# A helical minibinder against a helix-turn-helix regulator

The target was a helix-turn-helix transcriptional regulator from Alphaproteobacteria, or possibly one domain of it. The site lay mainly on a helix rich in basic side chains, together with the loop leading into it. The starting binder, 89 residues long, faced this surface with its first and third helices.

Target sequence: MSELERSQQPESGPARNEGDVTLSPRQTECLFWVQEGKSSRDIGVILGVSHRIVERHVFRACQKLGVKTRLQAVIRARTLGIISDPPRSDRRPRYT

Starting binder: SNALMNDLADFTDEAISEIIRRQGPGASEKSVEREVKAALRVATRERGKKIGLNLSEKDIDEIIKELMKEFGEVFAIYFEDFEQRLAAQ

Backbone model:
Amino acid sequence: MSELERSQQPESGPARNEGDVTLSPRQTECLFWVQEGKSSRDIGVILGVSHRIVERHVFRACQKLGVKTRLQAVIRARTLGIISDPPRSDRRPRYT
Amino acid sequence: SNALMNDLADFTDEAISEIIRRQGPGASEKSVEREVKAALRVATRERGKKIGLNLSEKDIDEIIKELMKEFGEVFAIYFEDFEQRLAAQ
């Protein structure tokens, strides 16, 4: 009679946000560069892989985080502490 | 809830990359897929045991089938990347 446990039935999936998502190192690296405003092609150059591999990693990160867009993935990953916030708002000197 | 499947998908990505590299320029998608499935069967059994699951061979077959369906076009992506890296050498 584990049916009393049925009261915990999450509907069509995790009804709650889980804080135990683990991204692979490559997935984490890709989201860090997405946060820095890099395109998949830019990230591919940075990491030494094709942009299609980068897109794969971002897609997997989105799946694991339960989100649909790369921006949502960055925000969720920050919230979960998987990636750190970017350095202050001044990534590029505007006048130098 | 899908921690095992996420772990196995990460394993699959790494396995594809490593097996292509090990088989070298003569690798085919079919040969790589066969070896990936073999590695995945072992990993599924072992990692399932680690979290308290005693998966039957039928359960393992179904898990591998789902992962291979998900990875349908992914093999080509890793092959393309490998060829690019060889051309840069």
């Amino acid at each position: 009679m584990s049916e009393l446990e049925r009261s915990q039935q999450p509907e069509s999936g995790p009804a709650r946000n889980e804080g135990d998502v683990t991204l692979s190192p490559r997935q984490t690296e890709c989201l860090f560069w997405v946060q820095e405003g890099k395109s998949s092609r830019d990230i591919g150059v940075i990491l030494g892989v094709s942009h299609r591999i980068v897109e794969r990693h971002v897609f997997r990160a989105c799946q694991k985080l339960g989100v649909k867009t790369r921006l949502q993935a960055v925000i969720r990953a920050r919230t979960l502490g998987i990636i750190s916030d970017p350095p202050r708002s001044d990534r590029r000197p505007r006048y130098t | 809830s899908n921690a095992l499947m996420n772990d196995l998908a990460d394993f699959t990505d790494e396995a594809i990359s490593e097996i292509i590299r090990r088989q070298g320029p003569g690798a085919s998608e079919k040969s790589v897929e066969r070896e990936v499935k073999a590695a995945l069967r072992v990993a599924t059994r072992e990692r399932g045991k680690k979290i308290g699951l005693n998966l039957s061979e039928k359960d393992i077959d179904e898990i591998i089938k789902e992962l291979m369906k998900e990875f349908g076009e992914v093999f080509a992506i890793y092959f393309e990347d490998f060829e690019q890296r060889l051309a840069a050498q």

The structures and all effects on binding were predictions, presumably sensible ones, and none was measured. Each step made a single replacement in the running best and was compared with it.

## The third helix and the first

Step 1 changed isoleucine 77 to lysine, in the third helix, and predicted binding was sharply reduced. Ile77 had rested against the target's Arg52 and Ile53, whereas the lysine variant could not be placed reliably on the target. Exchanging a branched hydrocarbon for a positive charge probably spoiled the nonpolar contact and added repulsion from Arg52.

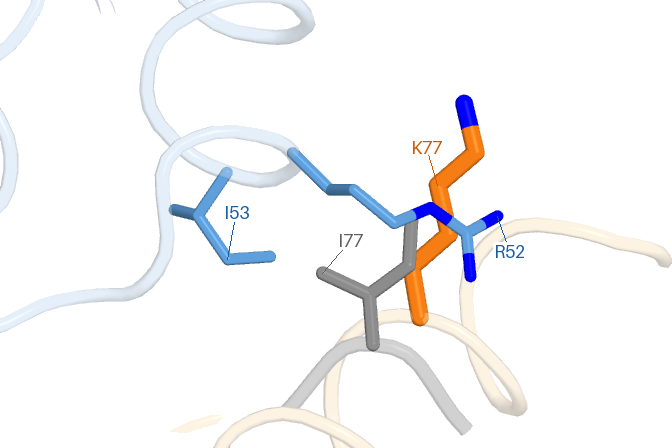
Isoleucine 77 to lysine near target Arg52 and Ile53, with the old side chain gray, the new one orange and target residues blue. Throughout, dashed lines are the polar contacts of just the one model drawn; some don't hold up in repeat predictions, and the text doesn't count them.

Step 2, glutamate 62 to lysine, earlier in the same helix, ranked better and became the running best. Neither side chain made lasting contact with the target, so the interface offered no explanation. The charge reversal may have acted within the binder itself.

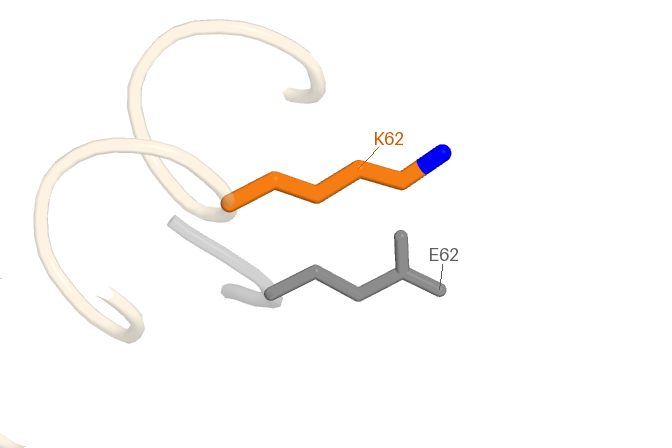
Glutamate 62 to lysine, with no target residue close enough to draw.

Step 3 took aspartate 13 to glutamine, in the first helix, and the variant was expected to be a much weaker binder. Asp13 had lain against the target's Arg56 and formed a salt bridge with it. Glutamine kept the packing and hydrogen-bonded to Arg56 and His57, while the binder's Glu70 picked up a salt bridge to target Arg60. These gains apparently could not make up for losing the negative charge at position 13.

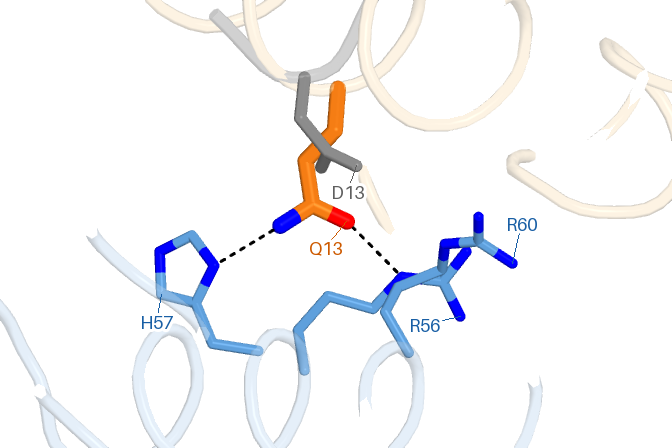
Aspartate 13 to glutamine, with target Arg56, His57 and Arg60.

## Opposite the target's loop

In step 4, aspartate 81 to isoleucine, the design ranked far worse. From the third helix, Asp81 had hydrogen-bonded to the backbone of target Ser50 and fitted against Ser50 and Ile53. With isoleucine, no dependable binding arrangement emerged. A carboxylate suits the exposed backbone amides near the start of a helix, and a hydrocarbon cannot satisfy them, which probably explained the loss.

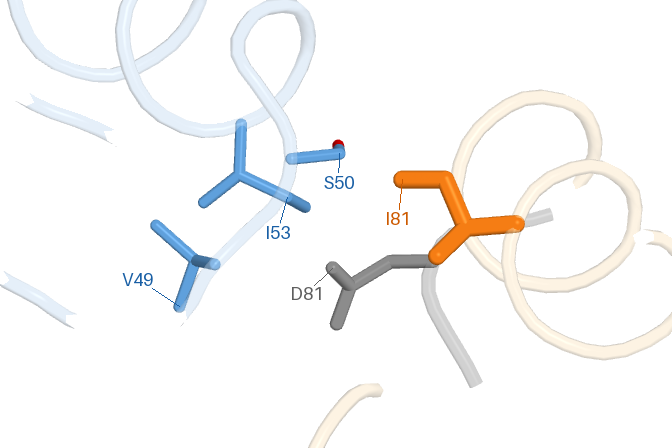
Aspartate 81 to isoleucine, with the variant laid onto the earlier design's pose beside target Val49, Ser50 and Ile53.

Step 5 moved a turn along the helix, changing arginine 85 to threonine, and predicted binding was essentially unchanged. Arg85 had hydrogen-bonded to the backbone of target Gly48 and leaned on Gly48 and Val49. The shorter threonine kept none of this, suggesting that those contacts contributed little. The running best retained arginine.

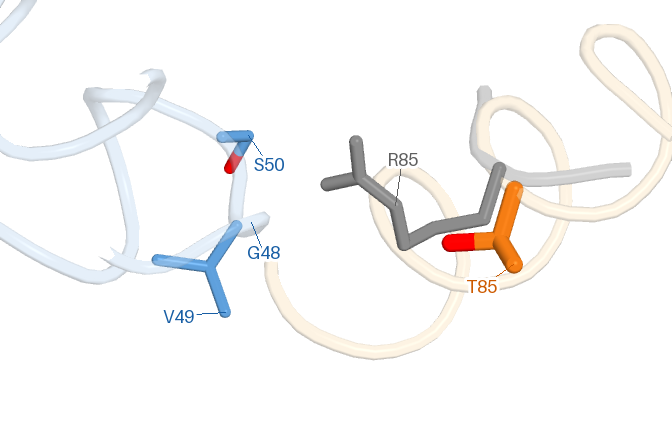
Arginine 85 to threonine, with target Gly48, Val49 and Ser50.

With step 6, arginine 85 to lysine, predicted binding was improved, and the replacement was carried forward. Lysine only grazed the target's Gly48 and Val49, where arginine had packed and hydrogen-bonded, so the contacts did not account for the gain. A slimmer, flexible cation may simply have been easier to accommodate at this edge.

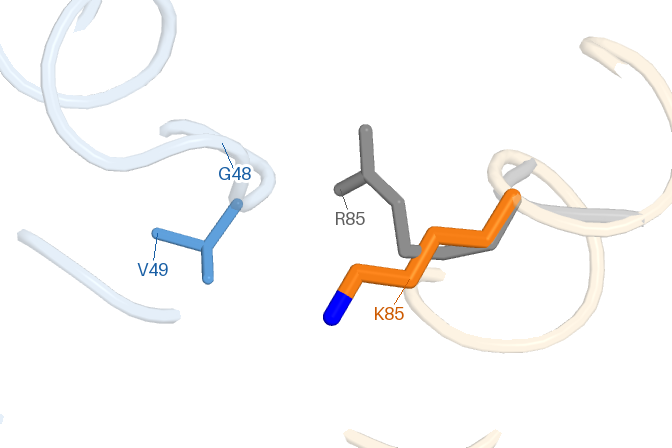
Arginine 85 to lysine, with the old binder laid onto the new pose beside target Gly48 and Val49.

Step 7, aspartate 81 to leucine, was far inferior by the score. The aspartate's hydrogen bond to the target's Ser50 backbone and its fit against Ser50 and Ile53 again gave way to an uncertain placement. Leucine is comfortable in helices and lacks isoleucine's branch next to the backbone, so the shared problem was more likely the missing carboxylate.

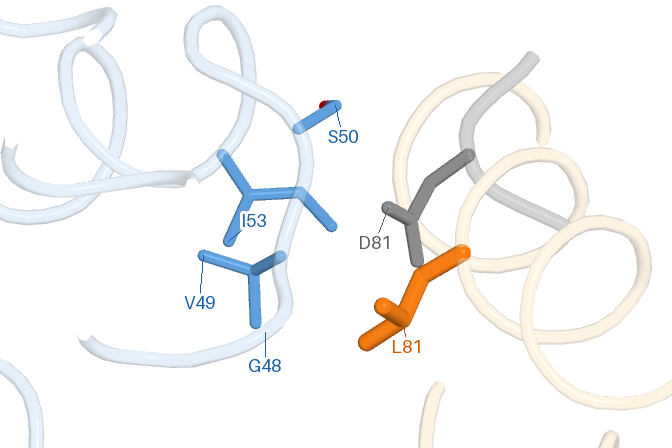
Aspartate 81 to leucine, with target Gly48, Val49, Ser50 and Ile53.

## The start of the third helix and the preceding loop

Step 8 changed aspartate 59 to methionine, and the result was expected to be a weaker binder. Neither residue engaged the target consistently from this early position in the third helix, so any cause was presumably indirect.

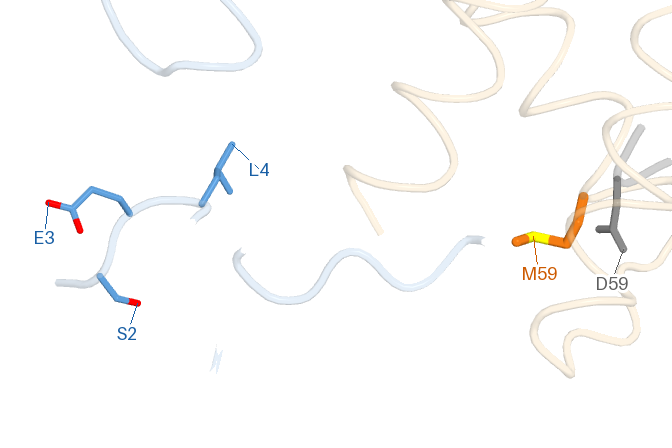
Aspartate 59 to methionine, with target Ser2, Glu3 and Leu4.

Step 9, aspartate 59 to serine, ranked about level with the running best and was not kept. Serine likewise formed no stable contact with the target. The negative charge therefore seemed dispensable, and methionine's penalty may have come from putting a larger, greasier side chain where a small polar one sufficed.

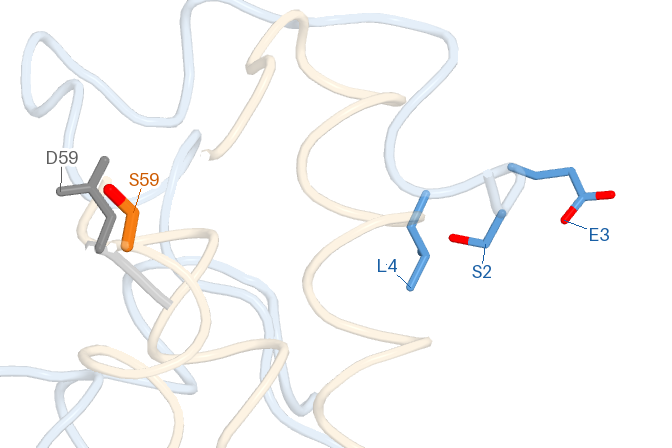
Aspartate 59 to serine, with target Ser2, Glu3 and Leu4.

Predicted binding held steady in step 10, leucine 55 to methionine. This loop position had no persistent partner on the target before or after, and exchanging hydrophobic side chains of similar size was a mild change. Leucine stayed.

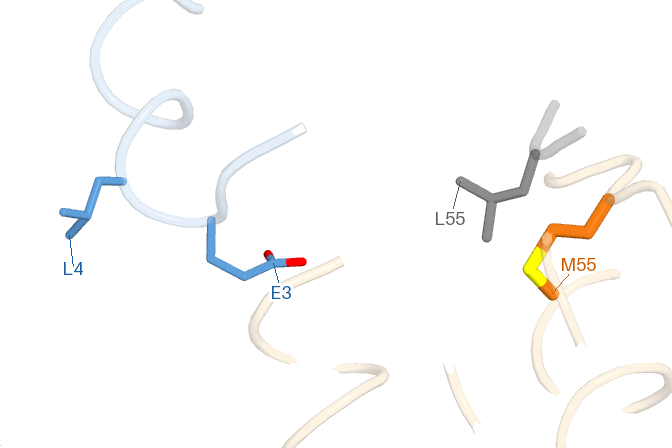
Leucine 55 to methionine, with target Glu3 and Leu4.

Step 11 trimmed leucine 53 to alanine in the same loop, and it too ranked about the same. Neither side chain held on to the target, and the leucine's bulk appeared to matter little to the modelled complex. The running best stood.

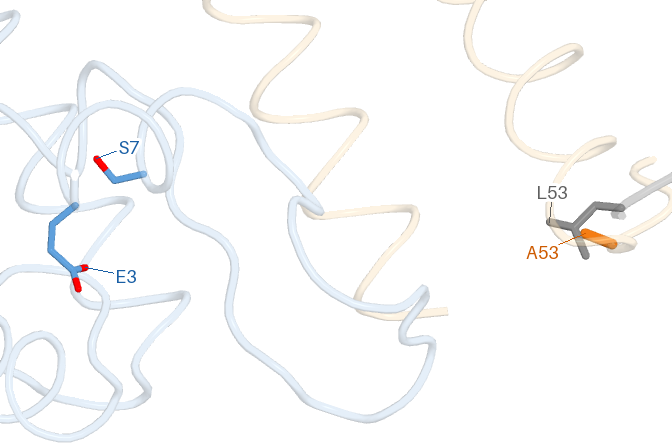
Leucine 53 to alanine, with target Glu3 and Ser7.

## Along the target's basic helix

Step 12, threonine 12 to glutamine, in the first helix, was superior by the score and became the running best. Neither residue had a regular contact with the target, but the binder settled into a different position. Its Phe71 no longer lay against target Arg56, and its Glu70 formed a salt bridge to that arginine. Glutamine generally favors a helix more than threonine does, which may have helped, although the contacts alone did not establish the cause.

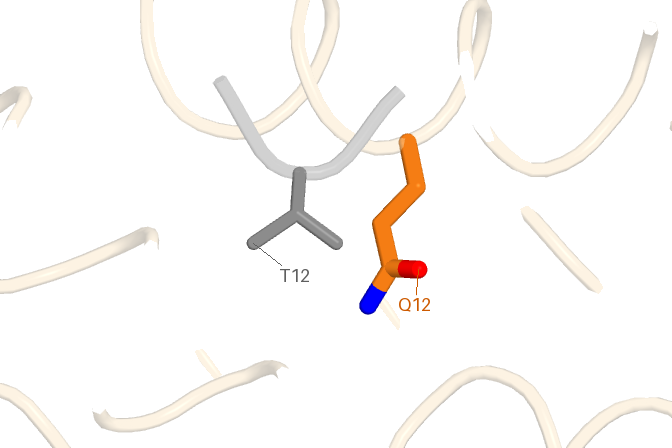
Threonine 12 to glutamine, with no target residue near enough to draw.

Step 13 changed glutamate 70 to serine, in the third helix, and left predicted binding much as it was. The salt bridge to target Arg56 dwindled to a glancing touch, and the binder shifted again. That bridge thus seemed optional, and was unlikely to be the whole reason for the previous gain. Glu70 remained in the running best.

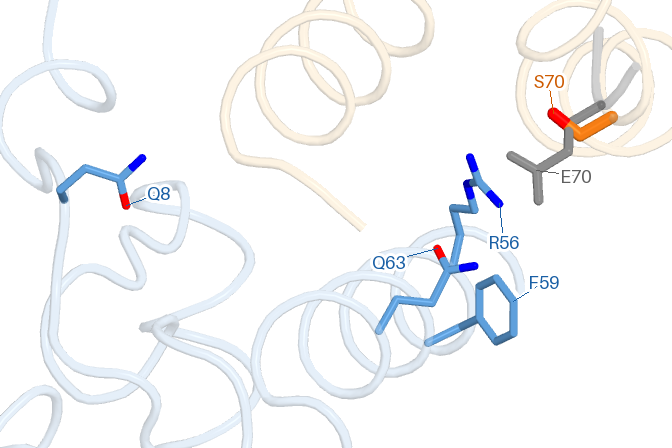
Glutamate 70 to serine, with target Gln8, Arg56, Phe59 and Gln63.

## The end of the third helix

Step 14 repeated aspartate 81 to leucine, now with Gln12 present, and predicted binding was greatly reduced. Asp81 had still been hydrogen-bonding to the target's Ser50 backbone and nestling against Ser50 and Ile53, while the leucine variant once more lacked a trustworthy placement. The adjusted interface seemed just as dependent on this aspartate.

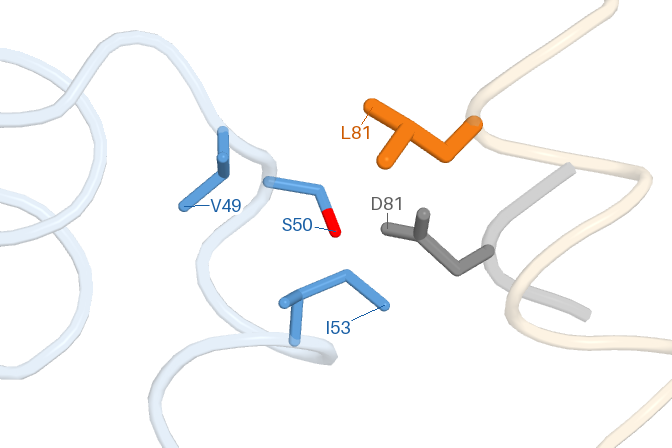
Aspartate 81 to leucine, with target Val49, Ser50 and Ile53.

Step 15, glutamine 84 to glutamate, made no appreciable difference to the ranking and was not adopted. Both side chains merely brushed target Ser50, although the binder moved. Even against a basic site, an added negative charge apparently offered little without a positive partner to pair with.

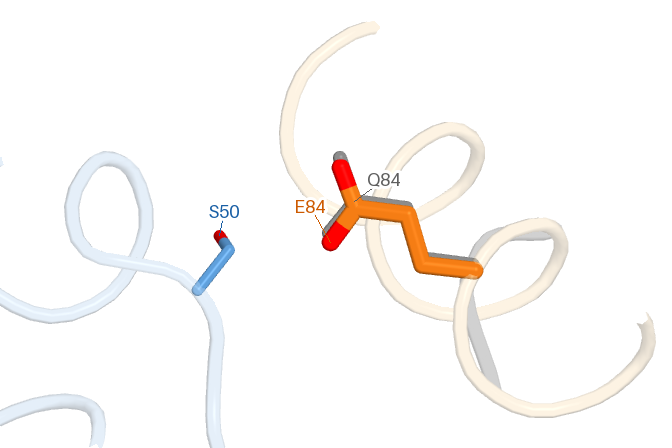
Glutamine 84 to glutamate, with target Ser50.

## The first helix opposite Arg60 and Lys64

Step 16, aspartate 10 to serine, ranked worse and was set aside. Asp10 had hydrogen-bonded to target Gln27 and formed salt bridges with Arg60 and Lys64, and serine preserved only the hydrogen bond. As the binder shifted, its Asn6 gave up a backbone hydrogen bond with Arg60 and contact with Lys64, turning instead to pack on target Gln63 and hydrogen-bond to its backbone. The binder's Ala9 also came to rest on Arg60. As at position 13, neutral contacts seemed a poor substitute for charge pairing.

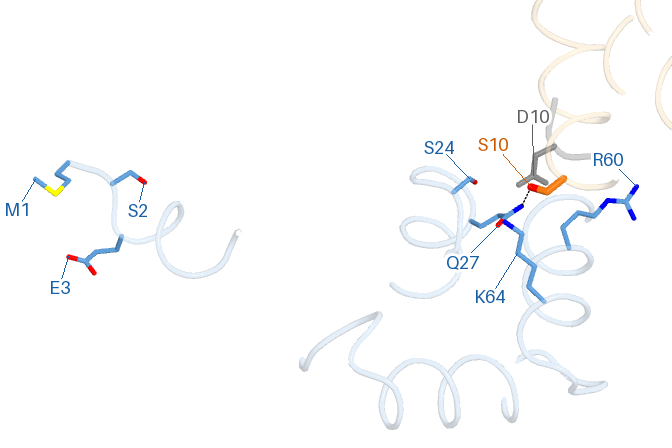
Aspartate 10 to serine, with target residues including Gln27, Arg60 and Lys64.

## What the target wants

The best design overall carried glutamate 62 to lysine, arginine 85 to lysine and threonine 12 to glutamine. It ranked far better than the start, and its interface was predicted with confidence. In this model, Lys85 did hydrogen-bond to the target's Gly48 backbone.

Final binder: SNALMNDLADFQDEAISEIIRRQGPGASEKSVEREVKAALRVATRERGKKIGLNLSEKDIDKIIKELMKEFGEVFAIYFEDFEQKLAAQ

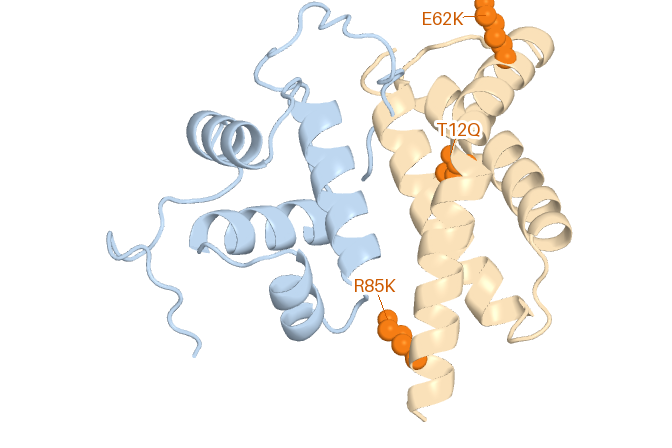
The final complex, with the target pale blue, the binder pale orange and the side chains that differ from the start as orange spheres.

The predictions favored carboxylates in specific places: the binder's Asp13 against target Arg56, Asp10 against Arg60 and Lys64, and Asp81 at the Ser50 backbone. They also favored hydrophobic Ile77 against target Arg52 and Ile53. The binder's Asn6, Val74, Tyr78 and Glu80 contributed further contacts, including a salt bridge from Glu80 to target Arg52, but were never varied.

The margins were more forgiving. Binder positions 70 and 84 accepted either an acid or a neutral polar residue, and lysine ranked best of the residues tried at 85. Lys62 and Gln12 improved predicted binding without steadily touching the target, so positions behind the interface also deserved attention. What the predictions argued against was neutralizing Asp10 or Asp13, making position 81 hydrophobic, placing a positive charge at 77 and, away from the main contacts, putting methionine at 59.